The target is bacteriocin-protection protein: MEPKFFSTQEDFRKWLEENHQKESELLVGFYKVGTKKSSMTWSESVDQALCFGWIDGIRKSIDKESYQIRFTPRKSTSIWSAVNIKKIEELTEKELMFPAGIEAFEKRKEDKSKIYSHENNPKEFPEEFLKLFKANKKAWQYFENLAPSYKKISIHWVINAKQEVTQLKRLQQLIADSENQTNAWKDNKYTKK

The starting design is a 63-residue minibinder: SRREREDAQLGRIYKEFKRLLRLSKDEARAYAERLLAKLRRRYGAEGEAYQLFKSIVDVYLAN

The predicted pose of the binder on its target:
């Protein structure tokens, strides 16, 4: 199979529209940055593949000026990175998602997505959150001394809120609780008795 | 409407929080005083935007 080069992502999208159900793979060629030839970028190709439930493979060099990537339909057991989940949200807002891409995204299993989200999720407070928390010394001392599991769950709860204002509200609640020497997961009514 | 303007200000509170934390303490106190006065005047002492930002200021600039 010879690699196919696309000048624009719209050309790749047109190929996907016509072929995503009847073809099992495509080798896509790219020109490296700095060449005189134009092609769609790798980032653009990932966006279009996501729209149709396809996924990029490993990059392989063709020569000094070009490389190829194999694209295939996602398997039902495919694992979704946090980056790809965010891209789906953006593509949906732009109304670019095709039915096949929506269906592939909806078939993901929560367990597998949670595994990758856990590995890719920030494990620490952003610098500004930490600076605010530490400004209340009583609250910070309590929180720092919690068992690691309660600290990790608390951090995750705060920073994984989708809206930034919600992250701040959750941080303030955590600081207030910590100042009062309590933690929602340690002192949960279902675990206390 | 007032509610729609306050919802929009809630969305901007994160930016105001980050700005507060990047200022020197003296600059942060002056900035917080001005913004709290604006939020109180615009949305009232019971407004969510005022209460959220006030709680941040109380934690960060408490002495």
């Amino acid at each position: 199979m010879e690699p196919k080069f696309f000048s624009t992502q719209e050309d790749f999208r047109k190929w996907l529209e016509e072929n995503h159900q009847k073809e099992s793979e495509l080798l896509v060629g790219f020109y490296k940055v700095g060449t005189k030839k134009s092609s769609m970028t790798w980032s653009e190709s990932v966006d279009q593949a996501l729209c149709f439930g396809w996924i990029d493979g490993i990059r392989k060099s063709i020569d000094k000026e070009s490389y190829q990537i194999r694209f295939t339909p996602r398997k039902s057991t495919s694992i979704w990175s946090a980056v790809n989940i965010k891209k789906i949200e953006e593509l949906t807002e732009k109304e670019l998602m095709f039915p096949a891409g929506i269906e592939a995204f909806e078939k993901r299993k929560e367990d597998k997505s949670k595994i990758y989200s856990h590995e890719n999720n920030p494990k620490e407070f952003p610098e500004e959150f930490l600076k605010l928390f530490k400004a209340n010394k009583k609250a910070w001392q309590y929180f720092e001394n919690l068992a690691p599991s309660y600290k990790k769950i608390s951090i995750h709860w705060v920073i994984n809120a989708k809206q930034e204002v919600t992250q701040l509200k959750r941080l303030q609640q955590l600081i207030a609780d910590s100042e009062n020497q309590t933690n929602a997961w340690k002192d949960n009514k279902y675990t206390k008795k | 409407s007032r509610r729609e303007r306050e919802d929009a200000q809630l969305g901007r509170i994160y930016k105001e929080f980050k700005r507060l934390l990047r200022l020197s303490k003296d600059e942060a106190r002056a900035y917080a005083e001005r913004l709290l006065a604006k939020l109180r005047r615009r949305y009232g002492a019971e407004g969510e935007a005022y209460q959220l930002f006030k709680s941040i200021v109380d934690v960060y600039l408490a002495n």

All structures and outcomes described here are computed predictions, and none comes from an experiment.

## Round 1

How is binding predicted to change with F17Y/Y60W in the binder?

It is severely impaired, and the variant cannot be placed on the target with confidence. In the starting design, which serves as the reference until a variant beats it, F17 on helix 1 nestles against target E128, F129, L132 and L168. Binder Y60 on helix 3 rests on target K131 and L132 and hydrogen-bonds to K131.

A hydroxyl in the largely nonpolar site at 17 could be costly, as could a bulkier ring at 60, but the effects cannot be separated. Neither substitution is kept.

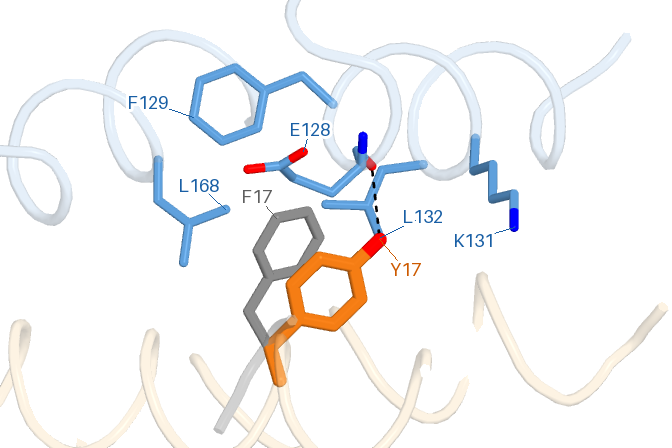
Binder F17Y near target E128, F129, K131, L132 and L168, with the old side chain gray, the new one orange and target residues blue. These views use one predicted model apiece and draw its polar contacts as dashes; only those that persist from model to model count as bonds in the text.

## Round 2

Is the R22L/V59L variant a stronger binder?

No, it is predicted to be far weaker, with no reliable binding pose. In the reference, binder R22 forms a salt bridge with target E128, and binder V59 lies against target L132 and I175. Leucine cannot supply the charge at 22 and may be too large at 59. Either could be responsible, and both substitutions are dropped.

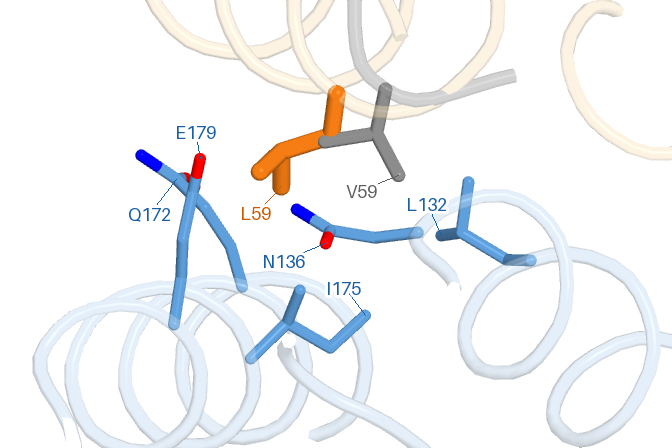
Binder V59L near target L132, N136, Q172, I175 and E179.

## Round 3

In which direction does I56M shift affinity for the target?

Sharply downward, according to the prediction, which no longer settles on a complex. Binder I56, on helix 3, fits against target L132, L168 and Q172. Methionine is also hydrophobic, but longer and more flexible, which suggests that isoleucine's compact, branched shape matters here. I56 stays.

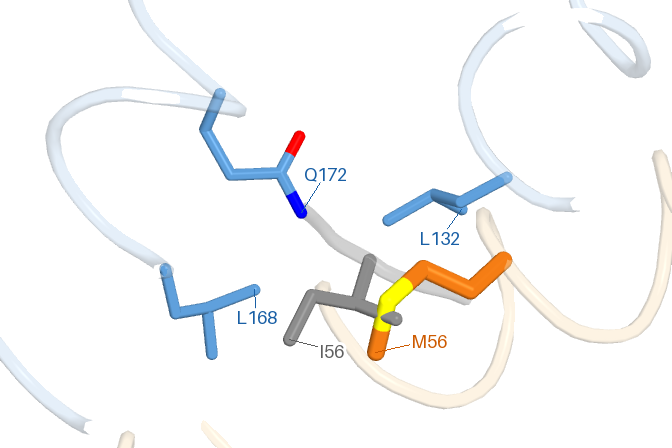
Binder I56M beside target L132, L168 and Q172.

## Round 4

How does V59T look for binding?

Promising: predicted binding improves. Threonine has nearly the shape of valine, with a hydroxyl replacing a methyl group. On helix 3, binder T59 preserves the packing against target L132 and I175 and adds a hydrogen bond to target Q172. That mixed character probably suits a spot where nonpolar surface meets a polar side chain. The V59T design becomes the reference.

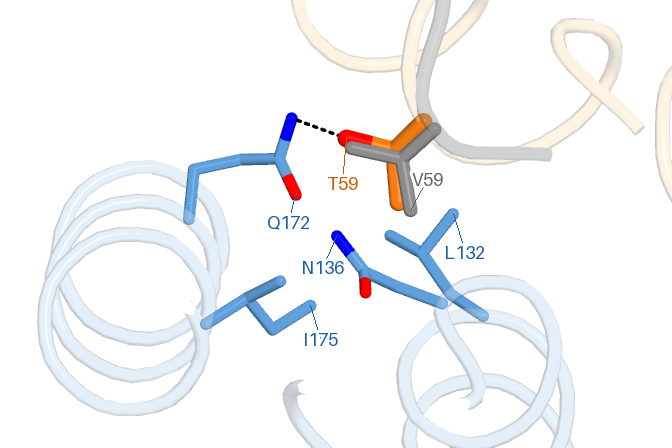
Binder V59T beside target L132, N136, Q172 and I175.

## Round 5

Suppose I13T/Y14L is introduced into the binder. What happens to its binding?

It is expected to weaken greatly, and no dependable pose remains. On helix 1 of the reference, I13 only grazes target L168, while Y14 lies against target F129, E164 and L168. Making 13 smaller and more polar while removing the ring at 14 may leave this patch poorly covered, though neither substitution can be blamed individually. Both are discarded.

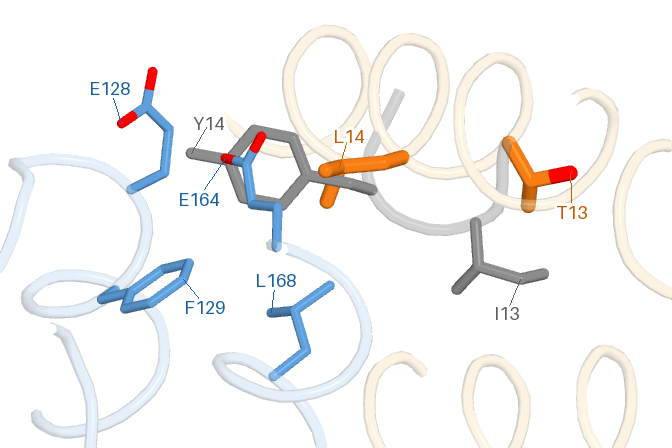
Binder I13T/Y14L near target E128, F129, E164 and L168.

## Round 6

What is the verdict on S55V?

Highly detrimental to predicted binding. Binder S55, on helix 3, is hydrogen-bonded to target Q172 through both backbone and side-chain interactions. Valine still touches Q172, but the hydrogen bonding disappears and the binder shifts on the target. A small polar residue here seems to help hold the helix in position, and S55 is retained.

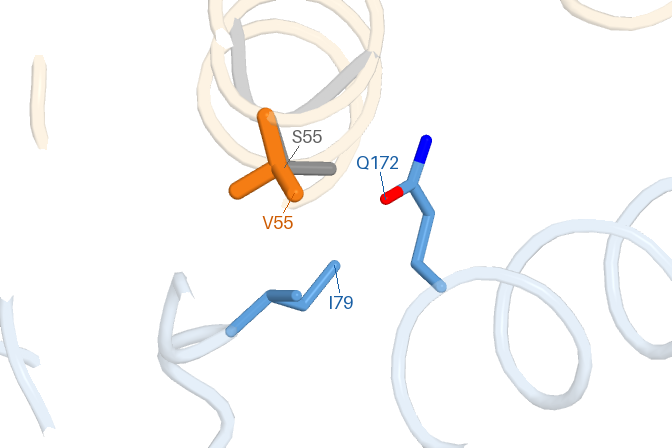
Binder S55V with target I79 and Q172, the old binder superimposed on the new pose.

## Round 7

What is the binding outcome of Y14F?

Predicted binding is essentially unchanged. Binder F14 meets target F129, E164 and L168 just as tyrosine does, so the hydroxyl appears to contribute little. Elsewhere, binder Y60 loses its packing against target L132, with no evident net cost. The reference keeps Y14.

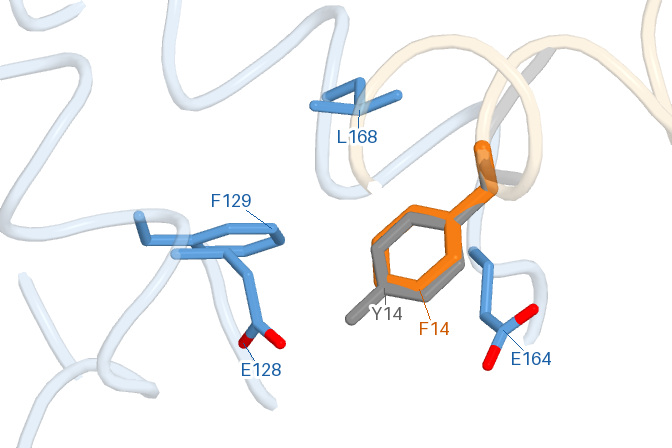
Binder Y14F near target E128, F129, E164 and L168.

## Round 8

Does F17H/E48Q make a stronger binder?

No, the modelled binder is much weaker and lacks a trustworthy pose. Histidine puts a smaller, more polar ring where binder F17 meets target E128, F129, L132 and L168. Glutamine removes the charge of binder E48, which leans on target K169 from helix 3 and forms a salt bridge with it. Both losses are plausible causes, and neither substitution goes forward.

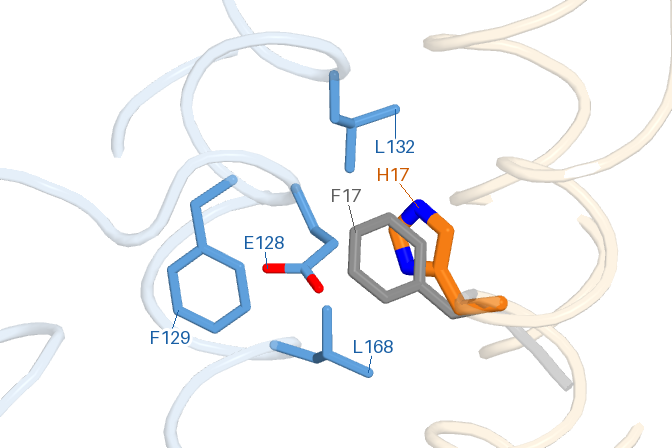
Binder F17H near target E128, F129, L132 and L168, the variant superimposed on the earlier design's pose.

## Round 9

Which way does L21E move affinity?

Downward: computed affinity drops steeply, and the binder's placement becomes uncertain. Binder L21, on helix 1, sits against target E128 and K131, with a backbone hydrogen bond to K131. Glutamate might seem a good partner for that lysine, but it also brings negative charge near E128 and gives up nonpolar packing. Those costs may dominate. L21 stays.

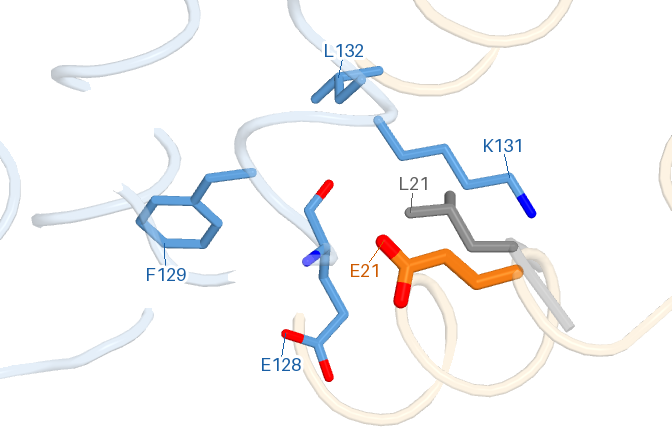
Binder L21E near target E128, F129, K131 and L132, the variant overlaid on the earlier design's pose.

## Round 10

How does binding look with F17L?

Very poor: predicted binding deteriorates so far that no convincing complex emerges. Here binder F17 is replaced alone, so the loss can be assigned to this position. Leucine remains hydrophobic, but probably cannot span target E128, F129, L132 and L168 as the broad phenyl ring does. The tyrosine and histidine variants are also consistent with a preference for a nonpolar aromatic ring, although each carries another substitution. F17 is retained.

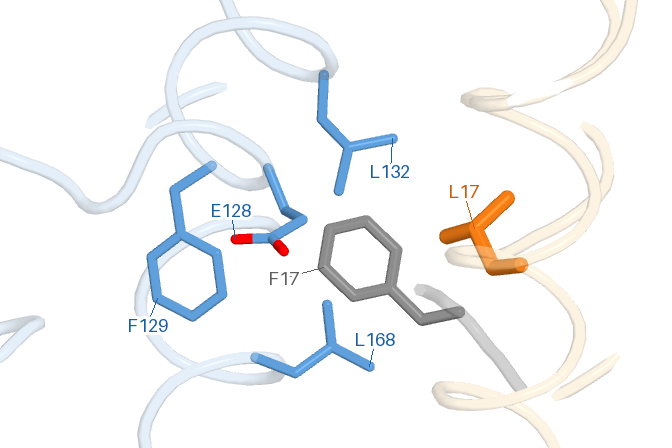
Binder F17L beside target E128, F129, L132 and L168.

## Round 11

Suppose the binder receives I13M/Y14G. What becomes of its binding?

It is predicted to improve. Binder M13 packs against target L168, which isoleucine only brushes. Binder G14 gives up tyrosine's packing, leaving target F129 and only skimming E164 and L168. Elsewhere, binder K18 gains a salt bridge with target E164, while binder I56 loses its packing against L168.

Methionine may take over coverage of L168, and removing the ring may give K18 access to E164, but neither substitution is tested alone. Both join V59T in the new reference.

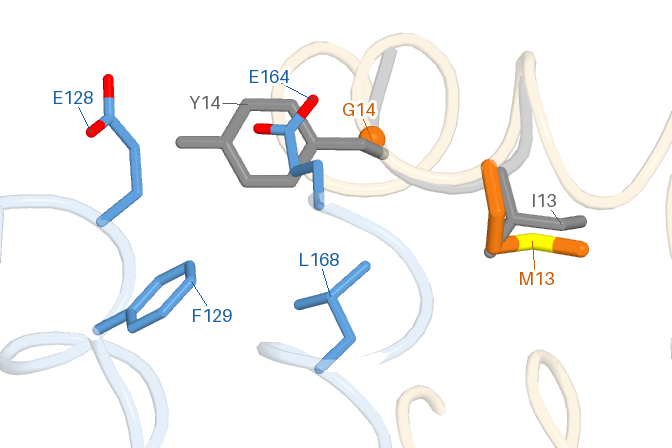
Binder I13M/Y14G near target E128, F129, E164 and L168.

## Round 12

What is the verdict on N63S?

Neutral for predicted binding. Position 63 is the binder's C-terminal residue, in a loop, and neither asparagine nor serine makes lasting contact with the target. There is apparently little to gain or lose by this exchange, and the reference keeps N63.

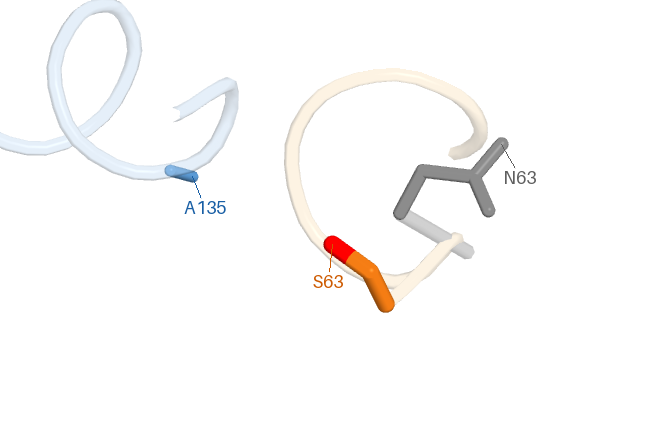
Binder N63S with target A135.

## Round 13

How is binding affected by D26P?

It is predicted to stay about the same. Binder position 26 lies on helix 2, where neither residue engages the target. Proline often disrupts helices, but can be tolerated near their beginnings, which may apply here. The substitution is not carried forward.

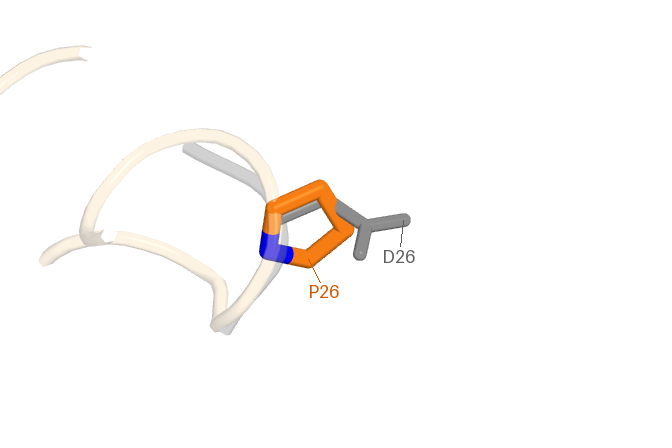
Binder D26P, with no target residue near enough to be shown.

## Round 14

Is the L21V/F53W variant a stronger binder?

No, it is expected to bind about as well. Binder V21 maintains leucine's packing against target E128 and K131, along with the backbone hydrogen bond to K131. Set beside L21E, this suggests that nonpolar character matters more than exact size at 21. Binder position 53, on helix 3, has no persistent target contact with either ring. Binder I56 loses its packing against target L132 without an obvious penalty. The reference is unchanged.

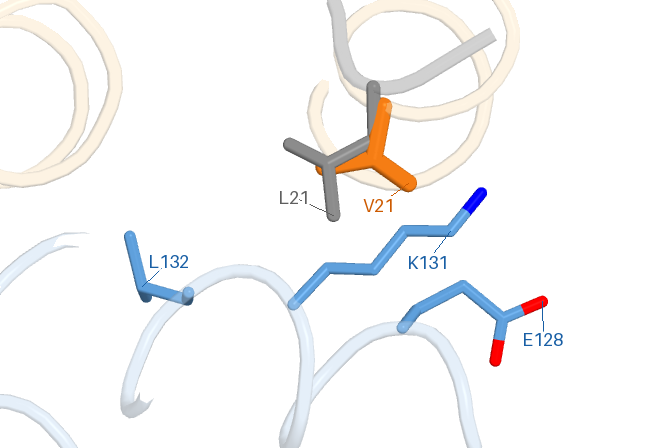
Binder L21V beside target E128, K131 and L132.

## Round 15

In which direction does S55R shift affinity?

Downward: predicted affinity drops. Binder R55 makes only glancing contact with target Q172 and A176, and loses serine's hydrogen bonding to Q172. Binder T59 also loses its hydrogen bond to Q172, and binder Y60 no longer rests on target L132. The penalty is milder than with S55V, but both results suggest that serine's small size and hydroxyl suit this site. S55 stays.

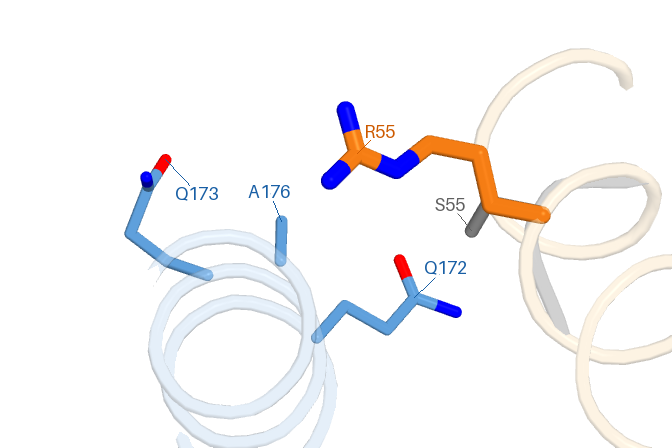
Binder S55R near target Q172, Q173 and A176.

## The final design

Which design comes out best?

It is the round 11 reference, carrying I13M/Y14G/V59T, which is predicted to bind far better than the starting design and has a confidently modelled interface.

Its sequence is: SRREREDAQLGRMGKEFKRLLRLSKDEARAYAERLLAKLRRRYGAEGEAYQLFKSIVDTYLAN

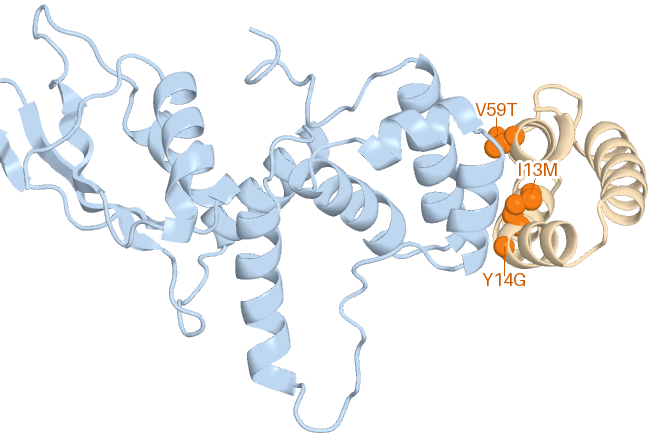
The whole final complex, with the target pale blue, the binder pale orange and the side chains that differ from the start shown as orange spheres.

What does this target want from a binder?

The predictions favor nonpolar coverage of target F129, L132, V165, L168 and I175 by binder helices 1 and 3. Phenylalanine at 17 and isoleucine at 56 appear central, since even hydrophobic replacements fare badly. Around them sit binder L10, Y60 and a nonpolar residue at 21, either leucine or valine. A ring at 14 is dispensable when glycine there is paired with methionine at 13.

They also favor small hydroxyl-bearing side chains, binder S55 and T59, facing target Q172. Complementary charges complete the modelled interface: binder K18 pairs with target E164, and binder E48 with target K169, against which binder L52 also lies.

The predictions argue against leucine at 17, glutamate at 21, valine or arginine at 55, and methionine at 56. F17Y/Y60W, R22L/V59L, I13T/Y14L and F17H/E48Q are disfavored as pairs, while the substitutions tried at positions without steady target contact bring no predicted gain.